Q: What is the target, and where does the binder sit?

A: It is a bacterial nucleotidyltransferase domain-containing protein. The site spans a helical stretch with exposed aromatic side chains, a strand, and loops carrying aspartates.

Q: The target sequence is: MTIKRLVLEKGKLVFEKFGIRKVILFGSVADNLCHERSDLDILVMPLSNDKYWEFRHELEEALDVPIDLYTKNDDPVIVKKILSRGETLYEI

The starting binder, a nanobody, is: QVQLQESGGGLVQAGGSLRLSCAASGNTFSLHDRGWYRQAPGKEREFVAAINRRGGTYYADSVKGRFTISRDNAKNTVYLQMNSLKPEDTAVYYCASSRGRYWGQGTQVTVSS

Modelled complex:
């Protein structure tokens, strides 16, 4: 099972629970250059600040891999690059 | 193994300030995101603040504008600056690492009226 398929299949219920409308995968895991200790680089939107840690915890438990979570609260330059260059795995 | 040690709690009058510290030790440096939770007697543990590896900060609505989370990577320590404290802030404060697998023992914060 590819990491992209894993995220979509095992993460979907968590995305729905937290009202996530868009999920973007990027970084070294997306390029198949990862090692076992590599984090999964993922941007989600929308996500309120008070739900950030709960969502991250539930998603990491569902995927059983560590994630590096990005949201619109990150540096706007970085967020724009992710939105333009990353792979959208989930959008409703 | 990662070990988290909270410090800086205590008794303070309403309107006062405290600074909590969360020092991490062990042989992993992958403690990228850290957060603070608190638990008042008879209540469930609630999220307070978090800081991600890039310095992005997240706050519960009840503490926005009063609490500031920061980090010092050289000391492997995360701080919670708590200003304008209210009696409702009275709780045991816990530091947590990413995934929530590592928790400290907690530090008591008591805010008297």
């Amino acid at each position: 099972m590819t990491i992209k398929r894993l995220v979509l299949e095992k993460g979907k219920l968590v995305f729905e629970k937290f009202g996530i409308r868009k999920v973007i995968l990027f970084g070294s895991v997306a390029d198949n250059l990862c090692h076992e200790r590599s984090d999964l680089d993922i941007l989600v939107m929308p996500l309120s600040n008070d739900k950030y840690w709960e969502f991250r915890h539930e998603l990491e438990e569902a995927l059983d891999v560590p994630i590096d979570l990005y949201t619109k609260n990150d540096d706007p330059v970085i967020v724009k690059k992710i939105l333009s260059r990353g792979e959208t795995l989930y959008e409703i | 193994q990662v070990q988290l040690q909270e410090s800086g709690g205590g008794l303070v009058q309403a309107g006062g300030s405290l600074r909590l510290s969360c020092a991490a030790s062990g042989n992993t440096f992958s403690l990228h995101d850290r957060g603070w939770y608190r638990q008042a007697p008879g209540k469930e543990r609630e999220f307070v603040a978090a800081i991600n590896r890039r310095g992005g900060t997240y706050y519960a609505d009840s503490v926005k504008g009063r609490f500031t989370i920061s980090r010092d990577n050289a000391k492997n320590t995360v701080y919670l600056q708590m200003n304008s404290l209210k009696p409702e802030d009275t709780a045991v404060y816990y530091c947590a690492s990413s995934r929530g697998r590592y928790w400290g023992q907690g530090t008591q914060v008591t805010v008297s009226s």

What kind of evidence is there for swaps in this binder?

A: Nothing here is measured; every structure and outcome is a computed prediction. Residues are numbered sequentially along each chain, without an antibody scheme. Each mutant is compared with the incumbent, the best design so far.

Q: Is predicted binding worse or better with lysine in place of Arg54, in CDR2?

A: Worse. Arg54 forms salt bridges with the target's Asp68 and Asp74, hydrogen-bonds to its Leu69 backbone and Tyr70, and rests against that tyrosine. The mutant has no reliable pose. Lysine keeps the charge, but its single amino group probably cannot serve so many partners.

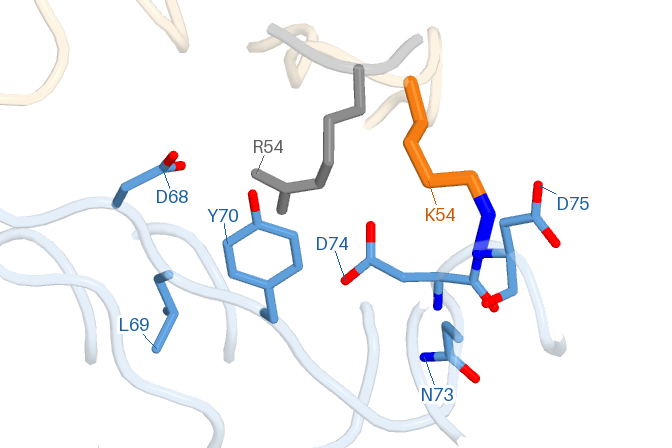
Lysine in place of Arg54 near the target's Asp68, Tyr70 and Asp74, with the old side chain gray, the new one orange and target residues blue. Each close-up shows one of several predicted models, with close polar atoms joined by dashes; some don't hold up in repeat predictions, and the text doesn't count them.

Q: Is the binder expected to bind better with valine in place of Arg54?

A: No, worse, and its placement is uncertain. Valine has neither the reach nor the polar groups to replace arginine's bonds.

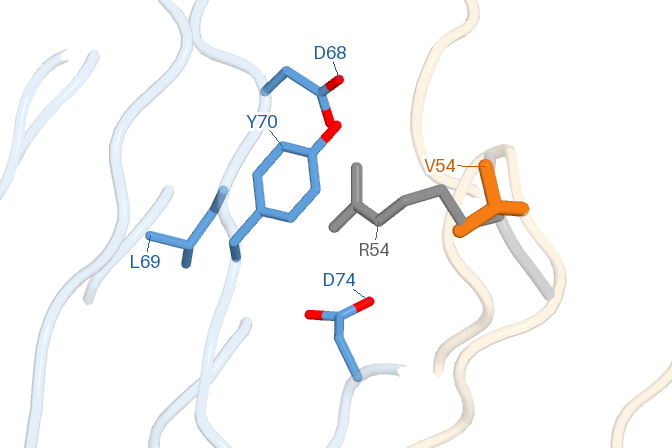
Valine in place of Arg54, overlaid on the earlier pose beside the target's Asp68, Tyr70 and Asp74.

Q: Does the mutant with aspartate in place of Asn52, in CDR2, gain or lose predicted affinity?

A: It loses affinity. Asn52 hydrogen-bonds to the target's Asp74. No dependable pose emerges, but aspartate would replace a hydrogen-bond donor with a negative charge beside another.

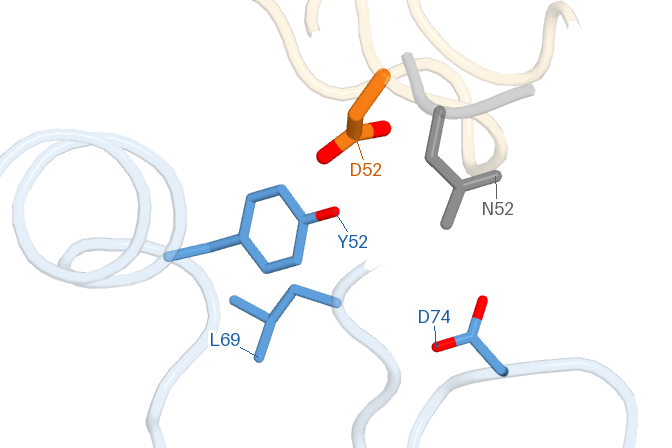
Aspartate in place of Asn52, near the target's Tyr52, Leu69 and Asp74.

Q: Tell me whether glycine in place of Ser98, in CDR3, loses or gains computed affinity.

A: Neither, so the incumbent stays. Ser98 only grazes the target's Trp53, Arg56 and Glu60, so there may be little to lose, though the mutant's pose is doubtful.

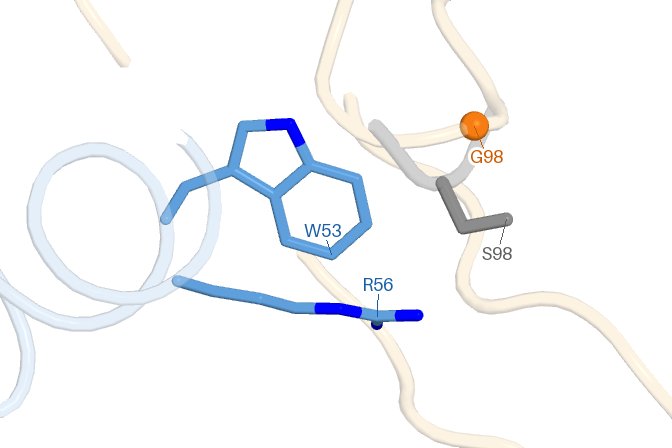
Glycine in place of Ser98, overlaid on the earlier pose beside the target's Trp53 and Arg56.

Q: Is glycine in place of Tyr59, in CDR2, harmful or helpful to the modelled complex?

A: Harmful. Tyr59 just brushes the target's Asn49 and Asp50, which hardly explains the loss, and the mutant cannot be placed with confidence. Glycine may loosen this stretch of backbone.

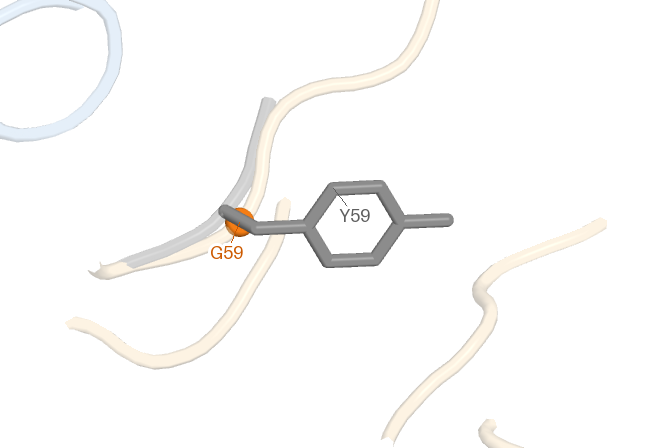
Glycine in place of Tyr59, overlaid on the earlier pose, with no target residue near enough to draw.

Q: With phenylalanine in place of Asn52, would the predicted complex be more or less stable?

A: Less stable, with no trustworthy pose. The ring cannot supply asparagine's hydrogen bond to the target's Asp74 and may crowd it.

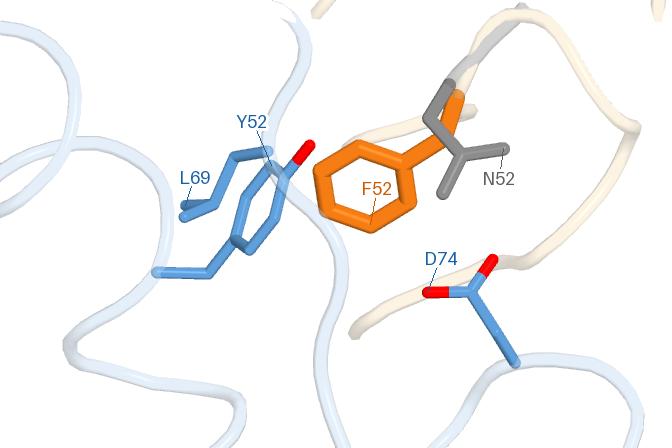
Phenylalanine in place of Asn52, overlaid on the earlier pose beside the target's Tyr52, Leu69 and Asp74.

Q: Is predicted binding worse or better with glutamine in place of Tyr58, in CDR2?

A: Worse. Tyr58 lies against the target's Asn49, Tyr52 and Asn73 and hydrogen-bonds to its Thr71. The new pose is uncertain; glutamine can hydrogen-bond, but presumably misses the ring's broad surface.

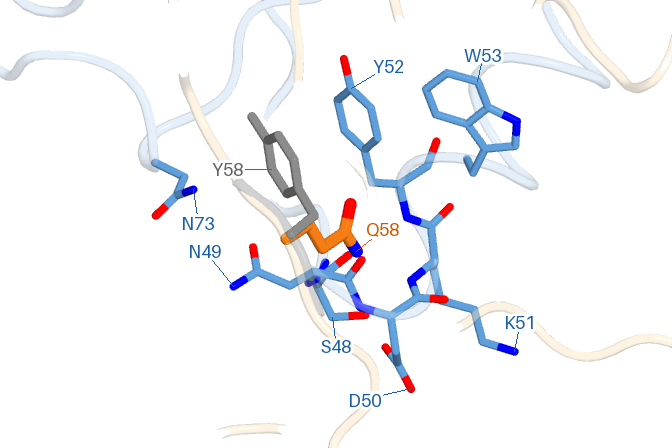
Glutamine in place of Tyr58, overlaid on the earlier pose beside the target's Asn49, Tyr52 and Asn73.

Q: Is the binder expected to bind better with leucine in place of Tyr58?

A: No, worse, again without a reliable pose. Leucine is hydrophobic but cannot hydrogen-bond to the target's Thr71, suggesting that this spot suits a ring and hydroxyl together.

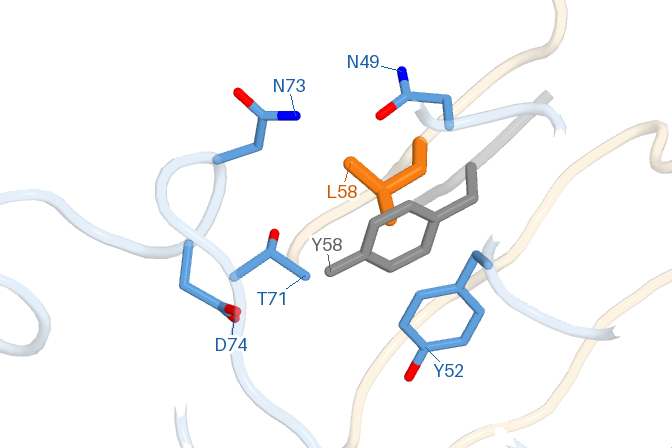
Leucine in place of Tyr58, near the target's Asn49, Tyr52, Thr71 and Asn73.

Q: Does the mutant with aspartate in place of Gly100, in CDR3, gain or lose predicted affinity?

A: It gains a great deal and becomes the incumbent. Gly100 skims the target's His57, Asp100 makes no lasting contact, and the binder's Arg99 stops leaning on the target's Pro66. These contacts do not explain the gain. Replacing a flexible glycine might steady the loop.

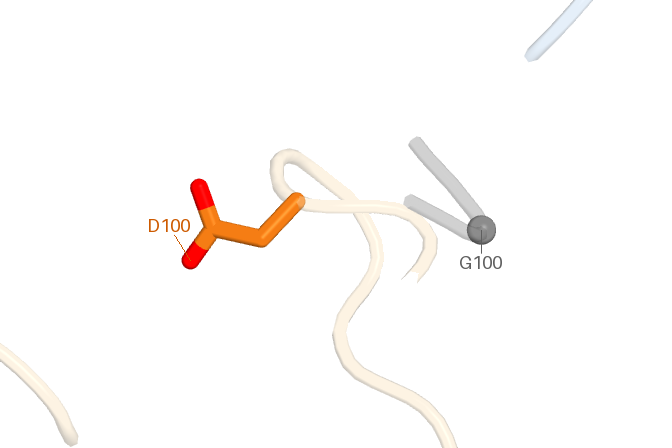
Aspartate in place of Gly100, with the old binder overlaid on the new pose and no target residue near enough to draw.

Q: Tell me whether histidine in place of Tyr59 loses or gains computed affinity against this incumbent.

A: It loses heavily. Tyrosine's faint contact with the target's Asn49 and Asp50 gives way to no steady contact. The binder's Arg99 returns to the target's Pro66, but its Thr57 loses a backbone hydrogen bond to the target's Asn73. The smaller ring may support CDR2 less well.

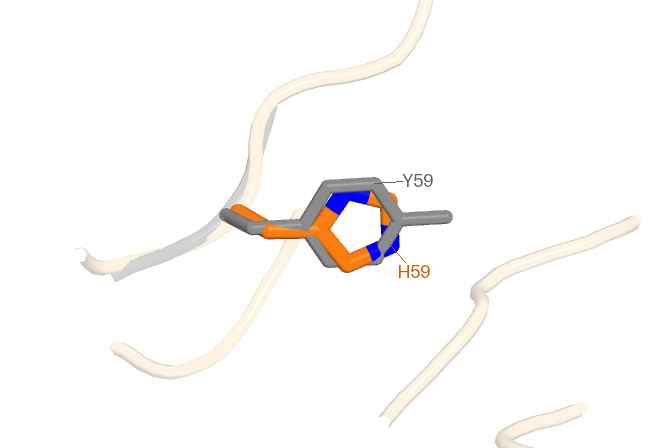
Histidine in place of Tyr59, with the old binder overlaid on the new pose and no target residue near enough to draw.

Q: Is tryptophan in place of Tyr59 harmful or helpful to the modelled complex?

A: Helpful, and it joins Asp100 in the incumbent. Where tyrosine scarcely reaches the target, Trp59 presses against the target's Asn49 and makes a backbone-to-backbone hydrogen bond with its Asp50. The larger ring plausibly seats the backbone where that bond can form.

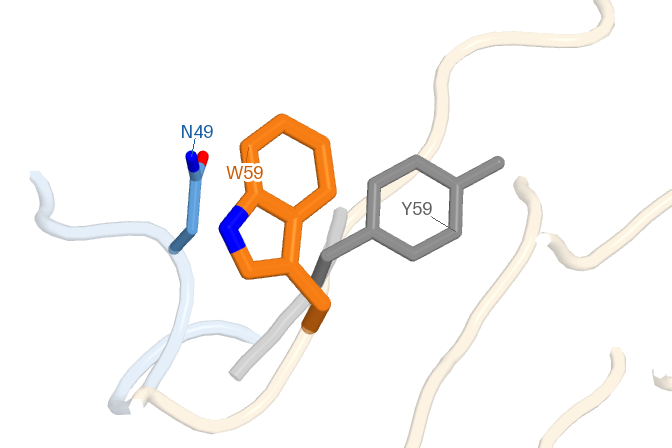
Tryptophan in place of Tyr59, beside the target's Asn49.

Q: With valine in place of Tyr58, would the predicted complex be more or less stable?

A: Much less stable. Valine still meets the target's Asn49, Tyr52 and Asn73, but loses both packing and hydrogen bonding with Thr71. The binder's Thr57 also lets go of Asn73, its Trp59 of Asn49, and its Arg53 packs no longer against the target's Asp68. New packing by the binder's Asp33, Phe47 and Ala96 apparently cannot compensate.

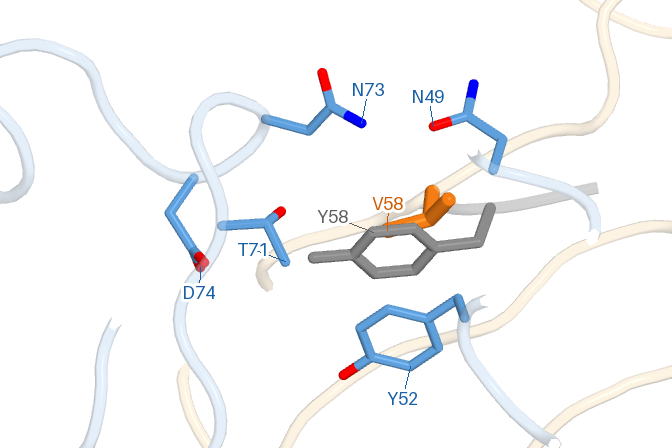
Valine in place of Tyr58, near the target's Asn49, Tyr52, Thr71 and Asn73.

Q: Is predicted binding worse or better with methionine in place of Arg34, in CDR1?

A: Better, so Met34 is carried forward too. Both side chains only graze the target's Trp53, leaving the gain unexplained by contacts. This position often faces a nanobody's core, where methionine would fit more comfortably than a charge.

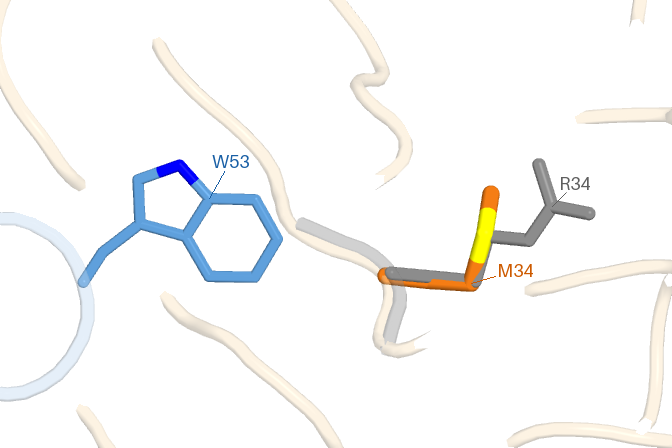
Methionine in place of Arg34, near the target's Trp53.

Q: Is the binder expected to bind better with arginine in place of Asn52?

A: No, far worse, with no dependable pose. Asparagine's partner, the target's Asp74, might seem to invite a positive charge, but the binder's Arg54 already pairs with it. With aspartate and phenylalanine also losing, the position seems to need a small, neutral donor.

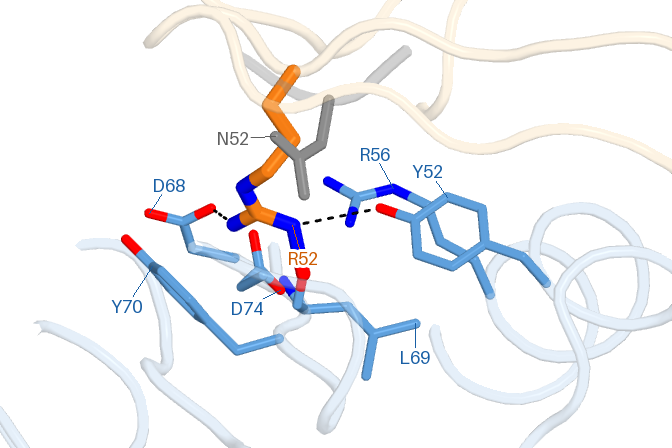
Arginine in place of Asn52, near the target's Tyr52, Arg56, Asp68 and Asp74.

Q: Does the mutant with leucine in place of Asp33, in CDR1, gain or lose predicted affinity?

A: It loses a great deal. Asp33 forms a salt bridge with the target's Arg56, hydrogen-bonds to its Tyr52 and sits against its Trp53. Leucine touches all three and removes a like charge near the target's Asp68, but makes neither polar bond, which probably matters more. Elsewhere, the binder's His32 and Ser98 gain hydrogen bonds and Ala96 gains packing, while its Ala50, Arg53 and Thr57 lose contacts.

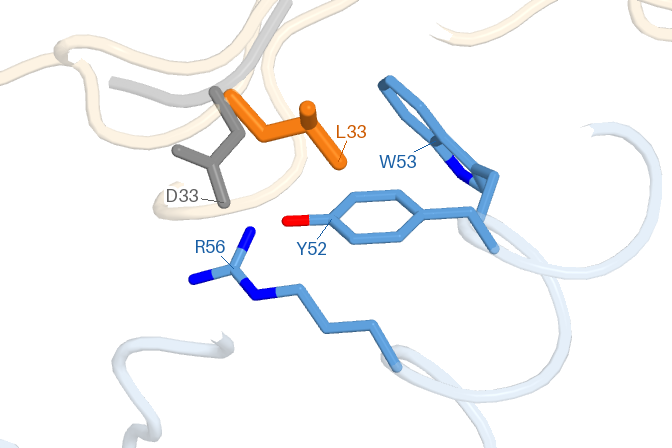
Leucine in place of Asp33, beside the target's Tyr52, Trp53 and Arg56.

Q: Tell me whether asparagine in place of Thr28, in CDR1, loses or gains computed affinity.

A: Neither, and Thr28 stays. Both residues lack steady contact with the target, consistent with little effect.

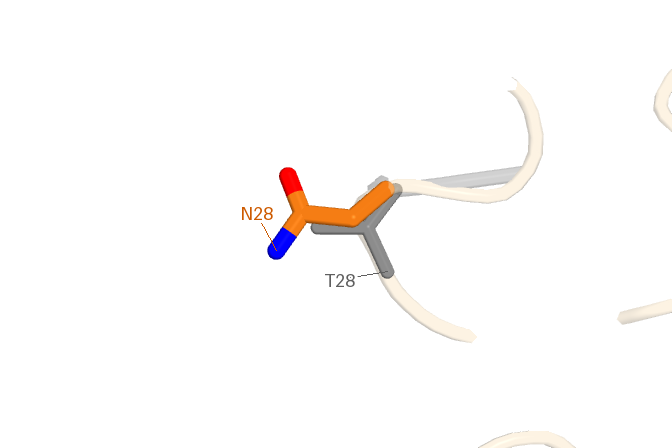
Asparagine in place of Thr28, with no target residue near enough to draw.

Q: Is tyrosine in place of Trp59 harmful or helpful to the modelled complex?

A: Very harmful. Restoring tyrosine removes the packing against the target's Asn49 and the backbone bond to its Asp50, and the binder adopts a different pose. Tryptophan seems to help hold the orientation even with Met34 and Asp100 present.

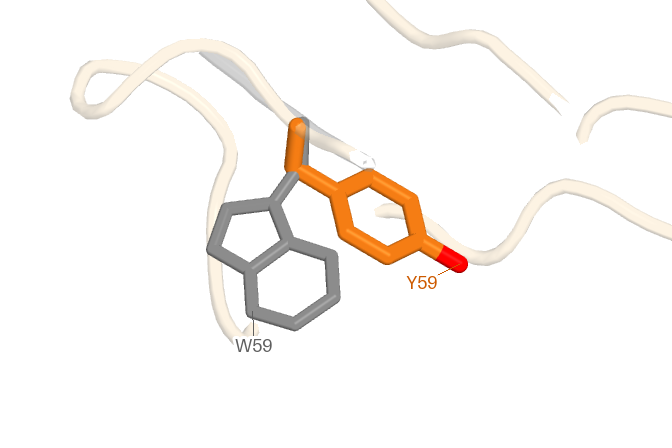
Tyrosine in place of Trp59, with the old binder overlaid on the new pose and no target residue near enough to draw.

Q: Which design is best overall?

A: The one carrying Met34, Trp59 and Asp100, predicted to bind far better than the start, with a confidently modelled interface. Its sequence is: QVQLQESGGGLVQAGGSLRLSCAASGNTFSLHDMGWYRQAPGKEREFVAAINRRGGTYWADSVKGRFTISRDNAKNTVYLQMNSLKPEDTAVYYCASSRDRYWGQGTQVTVSS

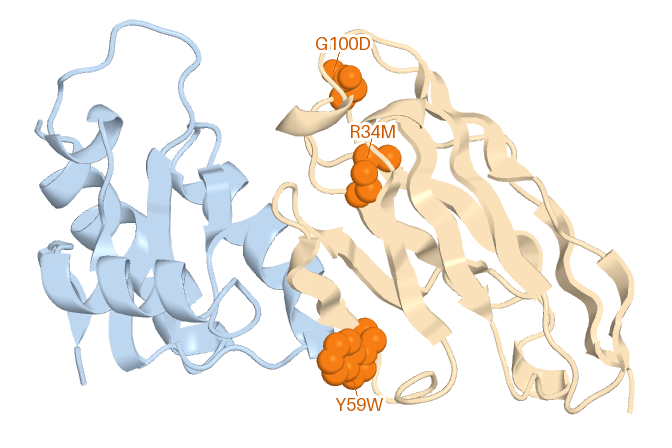
The final complex, with the target pale blue, the binder pale orange and the side chains that differ from the start as orange spheres.

Q: What does this target want from a binder?

A: The predictions favor an interface led by CDR2: arginine at 54 spanning the target's Asp68 and Asp74, a small neutral donor at 52 for Asp74, tyrosine at 58 reaching Thr71, and tryptophan at 59 against Asn49. In CDR1 they favor aspartate at 33, facing the target's Arg56 and Tyr52.

The binder's Tyr37, Phe47 and Ala50 pack around the target's Trp53, its Arg53 pairs with the target's Asp39 and Asp68, and its Arg99 also pairs with Asp39, though no swap tests these five. Met34 and Asp100 are favored, perhaps through the binder's own shape.

The predictions argue against lysine or valine at 54, bulk or charge at 52, losing the tyrosine at 58, smaller side chains at 59, and trading the polar bonds at 33 for hydrophobic contact.